# Editing a nanobody against Streptococcus Cas2

The target is Cas2 from Streptococcus, a CRISPR-associated protein that helps bacteria acquire new spacers. The binder is a 126-residue nanobody, numbered sequentially along its chain rather than by an antibody scheme.

Target sequence: MKPYIICYDLNIPNQRYEDLYKAIESLGAYCKLQKSVWIIKTSKEPVQIYEILAKAIDKNDDIFIAELTDNYYGWSHKDNWEFLSNHIF

Starting nanobody: QVQLVESGGGPVEAGGSLRLSCAASGRNIKHYVFAWFRQAPGKEREFLSVLSWRDGSASIADSVKGRFTMSRDPAKITVYLQMNGLKPEDTAVYYCAATVGPLGPFYGLADLYDDWGQGTQVTVSS

Modelled complex:
Amino acid sequence: MKPYIICYDLNIPNQRYEDLYKAIESLGAYCKLQKSVWIIKTSKEPVQIYEILAKAIDKNDDIFIAELTDNYYGWSHKDNWEFLSNHIF
Amino acid sequence: QVQLVESGGGPVEAGGSLRLSCAASGRNIKHYVFAWFRQAPGKEREFLSVLSWRDGSASIADSVKGRFTMSRDPAKITVYLQMNGLKPEDTAVYYCAATVGPLGPFYGLADLYDDWGQGTQVTVSS
């Protein structure tokens, strides 16, 4: 299983956001790190991840998916760091 | 929670050297940050050094830079504080502390550390 970051920039109604959230949550372990940034752990490849998420977005929306390594730094709530340490990496 | 046990304290003559050890156990510490603090009688707890377990990188407080170094032994799951050129003003209880990181620029703030050892006394005589 591999860790990924998912970033998006959406212009959709709030109800459509819930569809995207459920699609992301269906991929495996997940952490919503920022408003439009998630970290997940899944066996799926980026093209497969995109195919699932694409059902909840349209052609005007931006989405980016990239694999992560265990090399990160920042400042955030401790719960985020605990989740990354225990469930992602 | 990580259990931390310090050792290696004791009496030492001024100018001497001492190596403190802090053995960690109880959970995976791959993403942990370890720090040494000290507290002299009647004084507030003072930050001395910090080490990131993942890569062994360390920073040393200016007050002891050049005399103290921090390191680790991954096989023993232990961090060390090597103290050289000891002075009477280094007399204190020395504490090992740890928490999940990163801590950004705030690694010197004792309140951010969740796990603490019992402390080991260092007494430097003239």

The site lies near the target's C-terminus. It combines a largely aromatic loop (D70, N71, Y72, Y73, G74, W75), helical residues K78, W81, E82, S85 and N86, and the terminal F89. The nanobody's CDR1 and CDR2 meet around target D70, while CDR3 covers the aromatics and K78.

All structures and binding effects here are computed from a model of the interface, and none is measured. Each mutant is built on the working design, the best so far, and compared with it. Edited positions always belong to the nanobody.

## Mutant 1: R54G

R54 in CDR2 forms a salt bridge with target D70 and a hydrogen bond to its backbone. Replacing it with glycine leaves predicted affinity essentially unchanged, and the working design stays.

G54 has no lasting contact with Cas2, so the arginine appears dispensable. Nanobody K30 and H31 also engage D70 in the starting design and may be enough.

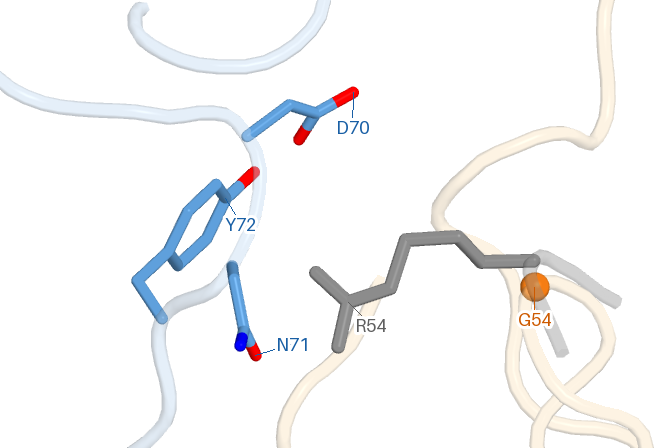
R54G near target D70, N71 and Y72, with the old side chain in gray, the new in orange and target residues in blue. Only one of the repeated predictions is pictured each time, with dashes for its possible hydrogen bonds; the text goes by what most predictions agree on, which may be fewer bonds.

## Mutant 2: G104M

G104 in CDR3 hydrogen-bonds through its backbone to target Y73. The methionine mutant underperforms in silico and is dropped.

The model cannot place it reliably. Glycine allows close approach and unusual backbone angles, and a side chain may interfere with either.

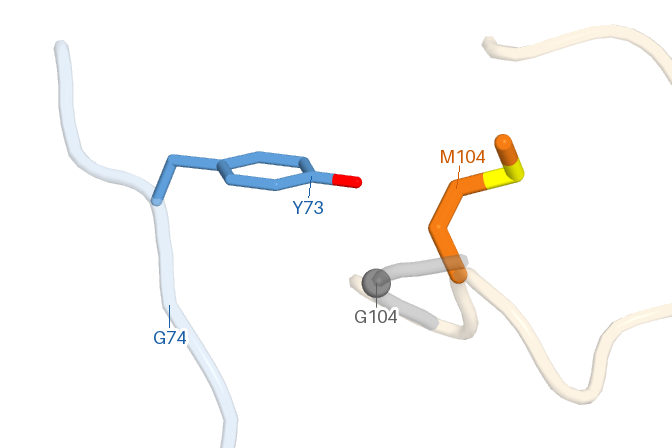
G104M beside target Y73 and G74.

## Mutant 3: R54K

This edit keeps the positive charge at position 54, where arginine holds target D70 by side chain and backbone. It is expected to enhance affinity, and K54 enters the working design.

Lysine retains both interactions and also rests against D70. Elsewhere, nanobody G104 gains a backbone-to-backbone hydrogen bond with target G74. Since glycine does as well as arginine here, the gain probably reflects a better fit rather than charge alone.

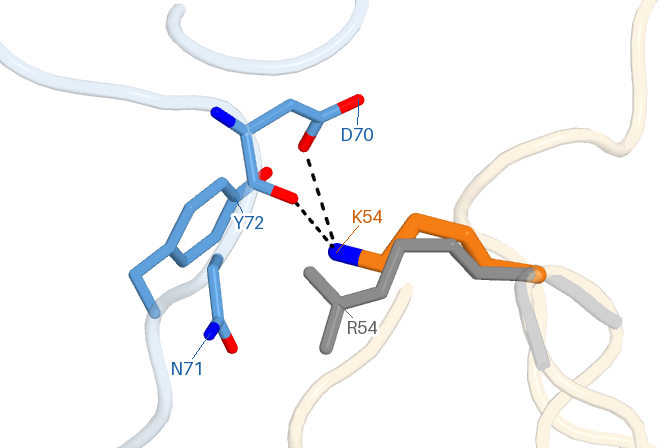
R54K with target D70, N71 and Y72.

## Mutant 4: K54R, L112W

K54 pairs with target D70, while L112 in CDR3 leans on target W75 and makes a backbone hydrogen bond to K78. Together, the edits are predicted to destabilize the complex severely, so neither is kept.

No dependable binding mode emerges. The starting design accommodates R54, making the bulky tryptophan the likelier problem, though it is not tested alone.

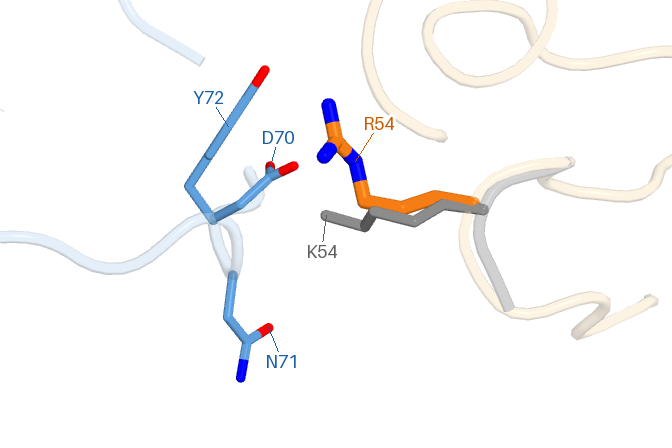
K54R near target D70, N71 and Y72, with the mutant laid onto the earlier design's pose.

## Mutant 5: V33F, K54L, P102G, Y107P

V33 in CDR1 makes no steady contact, and K54 engages target D70. In CDR3, P102 sits against target Y72, Y73 and W81, with a backbone hydrogen bond to W81, while Y107 grazes Y73. The mutant underperforms in silico and is set aside.

F33 reaches Y73 and L54 lies against D70 and N71, but G102 only skims the aromatic patch and P107 makes no stable contact. Nanobody V100 and L103 gain backbone hydrogen bonds to K78 and Y73, respectively, while H31 loses its bonds to D70 and S85 and its packing against S85. Losing the proline's fit is a plausible cause, but the edits cannot be separated.

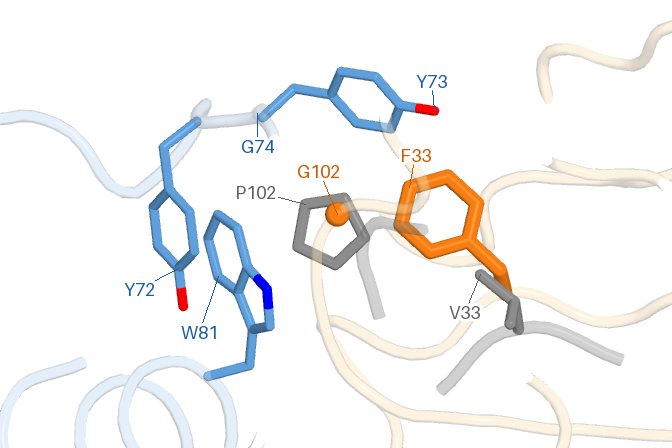
P102G and V33F with target Y72, Y73, G74 and W81.

## Mutant 6: F106Y

F106 in CDR3 rests against target W75. Tyrosine performs about equally in silico, so the working design keeps phenylalanine.

Y106 preserves the W75 contact. The ring presumably does the work, with the hydroxyl adding little.

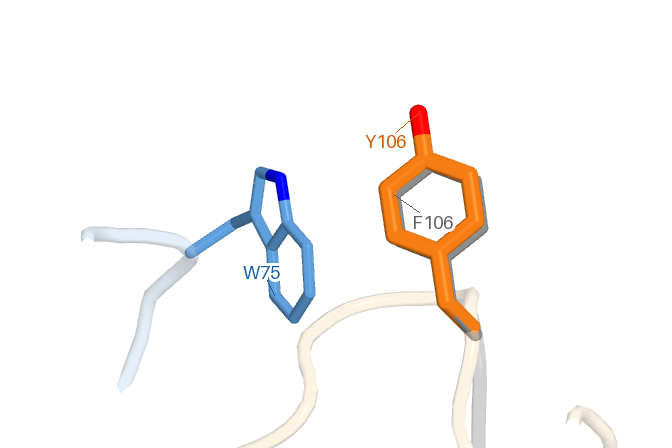
F106Y next to target W75.

## Mutant 7: F106V

Here the ring against target W75 gives way to a small, branched side chain. The edit is expected to reduce affinity and is not retained.

V106 still touches W75, but probably covers less of its broad indole than either aromatic residue does.

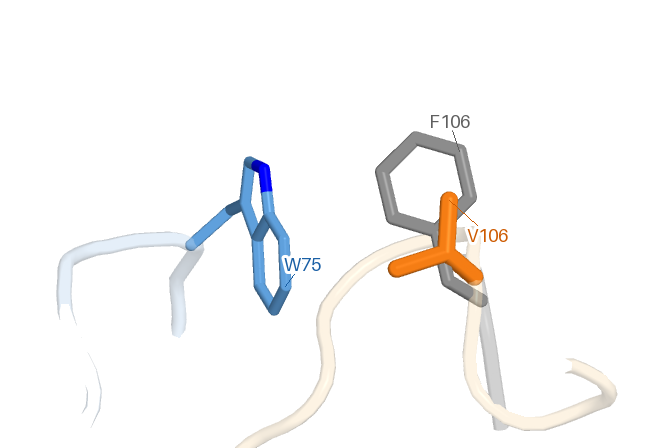
F106V next to target W75.

## Mutant 8: K54T, T99D, V100M, G101V

K54 bonds to target D70. In CDR3, T99 hydrogen-bonds to target K78, V100 nestles against K78, W81 and E82, and G101 brushes W81. The combination underperforms badly in silico and is discarded.

Its placement on Cas2 is uncertain, so contacts offer no explanation. Changing three consecutive residues, two to larger side chains, may disturb how CDR3 meets the helix.

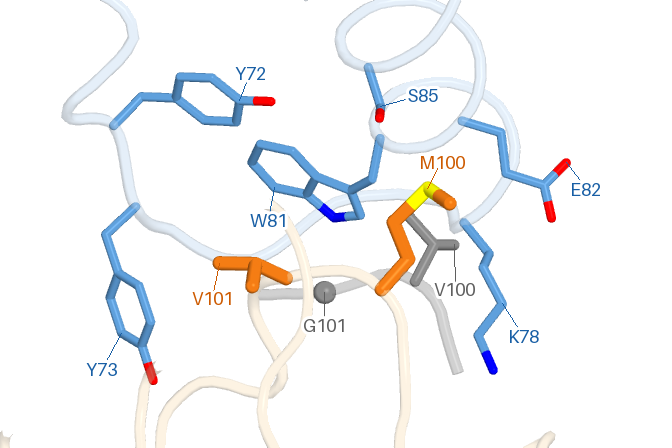
V100M and G101V with target Y72, Y73, K78, W81, E82 and S85.

## Mutant 9: F106D

Aspartate replaces the phenylalanine that contacts target W75. A large loss of affinity is predicted, and F106 stays.

The model finds no convincing arrangement for this complex. A short carboxylate offers little nonpolar surface and is costly to shield from water. That fits the series at this position: aromatics fare best, valine worse and aspartate worst.

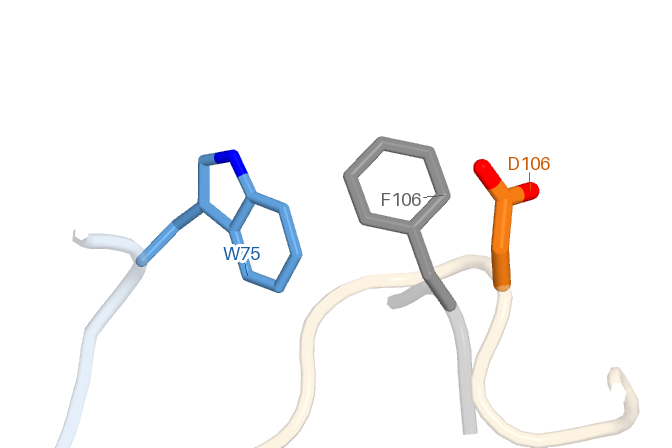
F106D next to target W75.

## Mutant 10: V100I, G104N, F106Y, D114S

V100 contacts target K78, W81 and E82, G104 bonds through its backbone to Y73 and G74, F106 covers W75, and D114 forms a salt bridge with K78. These CDR3 edits are jointly predicted to destabilize the complex greatly, and none is carried forward.

There is no trustworthy pose to inspect. F106Y is neutral alone, so suspicion falls elsewhere, perhaps on the side chain added at 104 or the charge removed at 114.

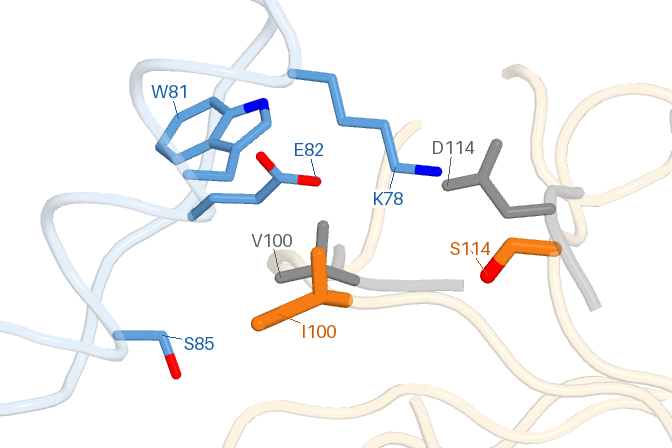
V100I and D114S with target K78, W81, E82 and S85.

## Mutant 11: K30R, K54L, G101Y, P102I

K30 in CDR1 and K54 both form salt bridges with target D70. G101 lightly touches target W81, and P102 fits against Y72, Y73 and W81. Predicted affinity falls sharply, leaving the working design unchanged.

The mutant cannot be positioned with confidence. Replacing a compact glycine-proline pair with bulky residues could reshape CDR3, although the edits near D70 may contribute.

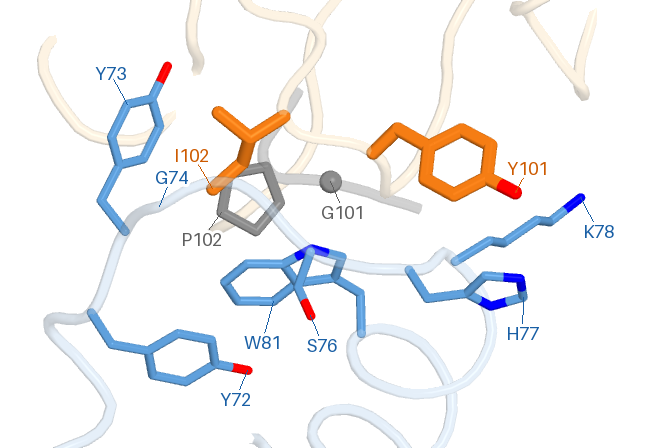
P102I and G101Y with target Y72, Y73, G74, S76, H77, K78 and W81.

## Mutant 12: K54R, V100I, D111E, L112I

K54 engages target D70, V100 contacts K78, W81 and E82, and L112 meets W75 and K78. D111 in CDR3 has no regular partner on Cas2. This mutant outperforms the working design in silico, and all four edits are adopted.

R54 lies against D70 and hydrogen-bonds to its backbone and to N71, without the salt bridge. I100 and I112 keep their predecessors' contacts, and E111 stays clear of the target. In CDR1, N28 gains a hydrogen bond to target N86 and K30 one to the F89 backbone, while R27 loses its salt bridge with E82.

The isoleucines may fill their spaces better, but no edit is isolated. Arginine's return does suggest that the preference at 54 depends on context, or is outweighed by the other edits.

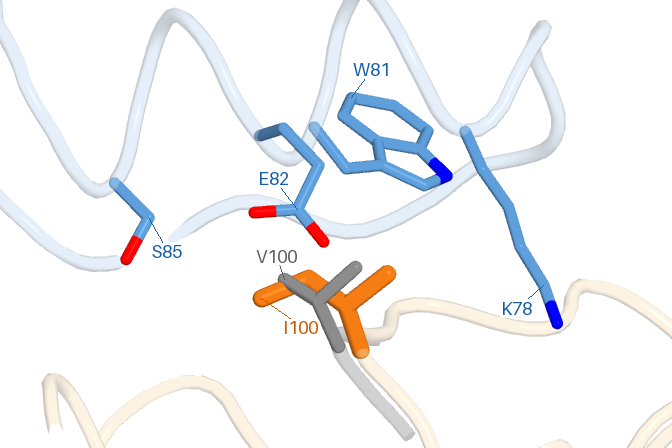
V100I with target K78, W81, E82 and S85.

## Mutant 13: R54A, L103I, I112T, D114M

R54 contacts target D70 and N71, and L103 in CDR3 skims Y73, G74 and W75. I112 meets W75 and K78, and D114 pairs with K78. The set is expected to reduce affinity substantially and is rejected.

The modelled binding mode is unreliable. Given the earlier tolerance of R54G, the likelier causes are less hydrophobic surface at 112 and the missing charge at 114.

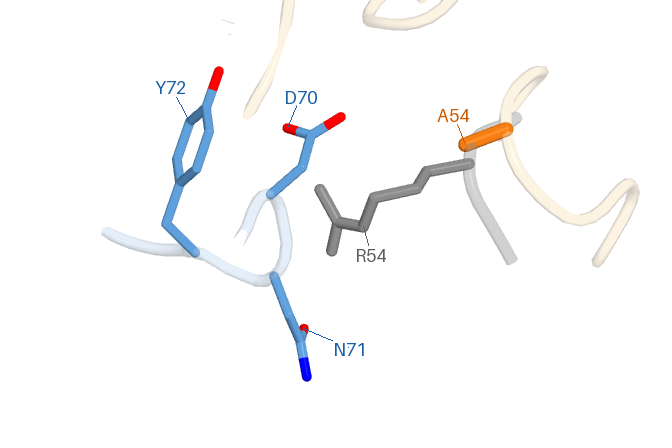
R54A near target D70, N71 and Y72.

## Mutant 14: I100L, P102F

I100 lies against target K78, W81 and E82, and P102 against Y72, Y73 and W81. In silico, the pair underperforms by a wide margin, so both original residues remain.

No well-defined complex results. Leucine shifts the branch point and phenylalanine replaces a small, rigid ring with a large one, so either could spoil the fit around W81.

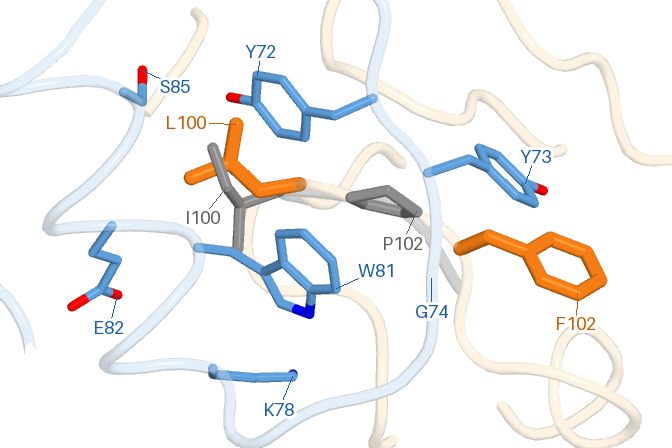
P102F and I100L with target Y72, Y73, G74, K78, W81, E82 and S85.

## Mutant 15: S52R

S52 in CDR2 has no persistent contact with Cas2. Arginine here is predicted to destabilize the complex strongly and is not kept.

With no credible pose, the contacts cannot say why. A long, charged side chain may crowd the neighbouring nanobody loops or the target's aromatic loop.

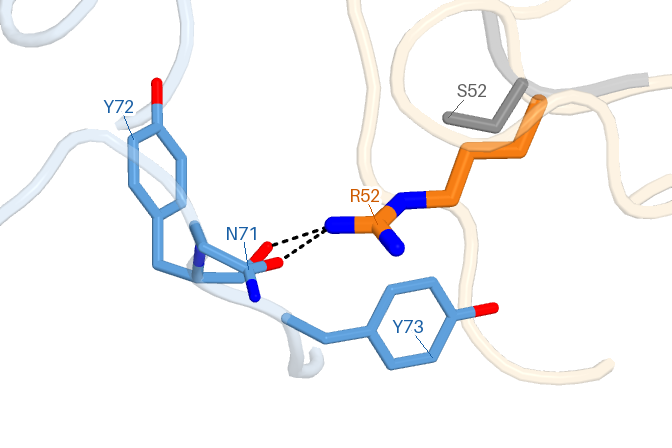
S52R near target N71, Y72 and Y73.

## Mutant 16: V33F, S57T

Neither V33 in CDR1 nor S57 in CDR2 consistently touches the target. The two edits are predicted to stabilize the complex, and both join the working design.

F33 now rests against target Y73, while T57 remains out of contact. Nanobody P102 adds contact with target G74 and R27 regains its salt bridge with E82, though N28 loses its bond to N86. The new aromatic contact is the most direct explanation, but an indirect effect of T57 is possible. F33 also reaches Y73 in mutant 5, where the other edits may mask a benefit.

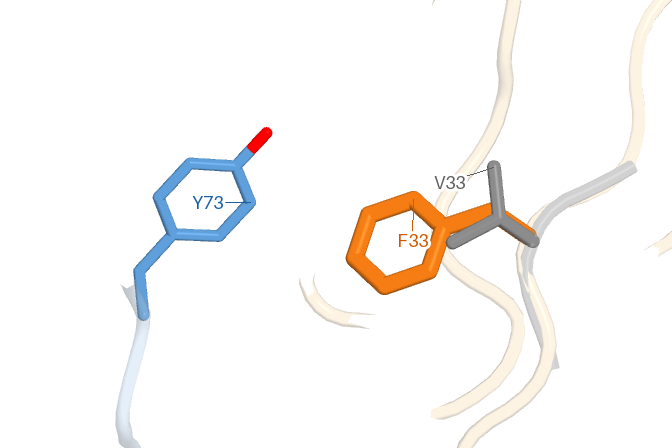
V33F beside target Y73.

## Mutant 17: R54Y, P102S

R54 bonds to target D70 and N71, while P102 fits against Y72, Y73, G74 and W81. Affinity is expected to drop steeply, and the mutant is abandoned.

The model does not settle on a position for it. Serine lacks proline's rigidity and nonpolar surface, which may matter here, although tyrosine at 54 could also be responsible.

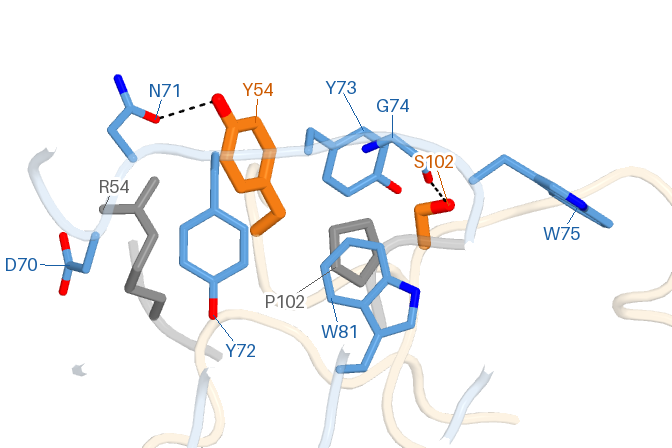
P102S and R54Y with target D70, N71, Y72, Y73, G74, W75 and W81.

## Mutant 18: P102F

This single edit replaces the proline that contacts target Y72, Y73, G74 and W81 and hydrogen-bonds to W81 through its backbone. The mutant underperforms heavily in silico, so P102 stays.

Again the pose is unresolved, but this time the loss belongs to one edit, which could also account for mutant 14. Every mutant replacing P102, whether with a smaller or larger residue, fares worse. Proline's particular shape and backbone constraint therefore seem more important than hydrophobicity alone.

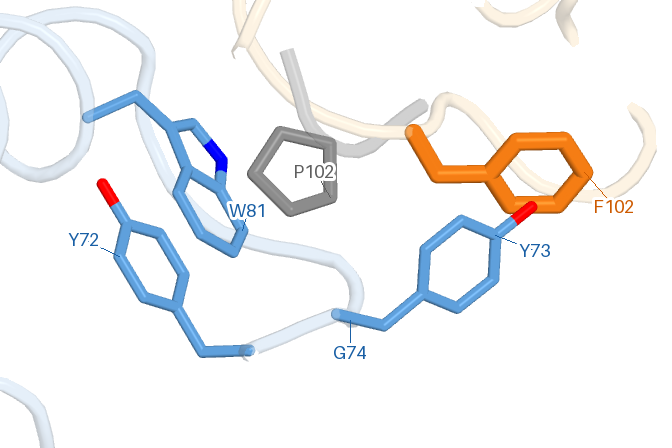
P102F with target Y72, Y73, G74 and W81.

## The final design

The best design overall is mutant 16, which differs from the start by V33F, S57T, V100I, D111E and L112I, with position 54 back at arginine. It far outperforms the starting nanobody in silico, though confidence in its modelled interface is only moderate.

Final nanobody: QVQLVESGGGPVEAGGSLRLSCAASGRNIKHYFFAWFRQAPGKEREFLSVLSWRDGTASIADSVKGRFTMSRDPAKITVYLQMNGLKPEDTAVYYCAATIGPLGPFYGLAEIYDDWGQGTQVTVSS

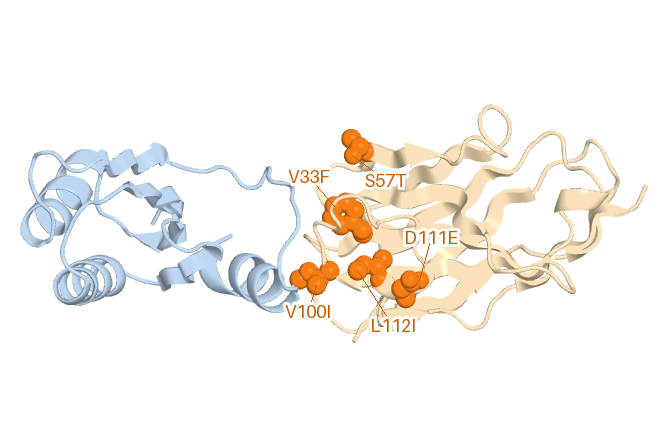
The final complex, with Cas2 in pale blue, the nanobody in pale orange and side chains that differ from the start as orange spheres.

## What this target wants from a binder

The predictions favor close nonpolar contact with the target's aromatics. On the nanobody, that means proline at 102 against Y72, Y73, G74 and W81, glycine at 104 for backbone bonds to Y73 and G74, and phenylalanine or tyrosine at 106 against W75. Phenylalanine at 33 against Y73, and isoleucines at 100 against the helix and 112 against W75, are favored too, though only as parts of combined edits.

Polar contacts surround this core: nanobody T99 and D114 meet target K78, R27 meets E82, K30 meets D70, and H31 meets D70 and S85. None is tested alone. Position 54 is more forgiving, with lysine or arginine in the better designs and glycine tolerated in the starting one.

The predictions argue against replacing P102, adding a side chain at 104, putting a small or acidic residue at 106, and placing arginine at 52. More tentatively, they also disfavor extra bulk at 101, tryptophan or threonine at 112, and removing the charge at 114.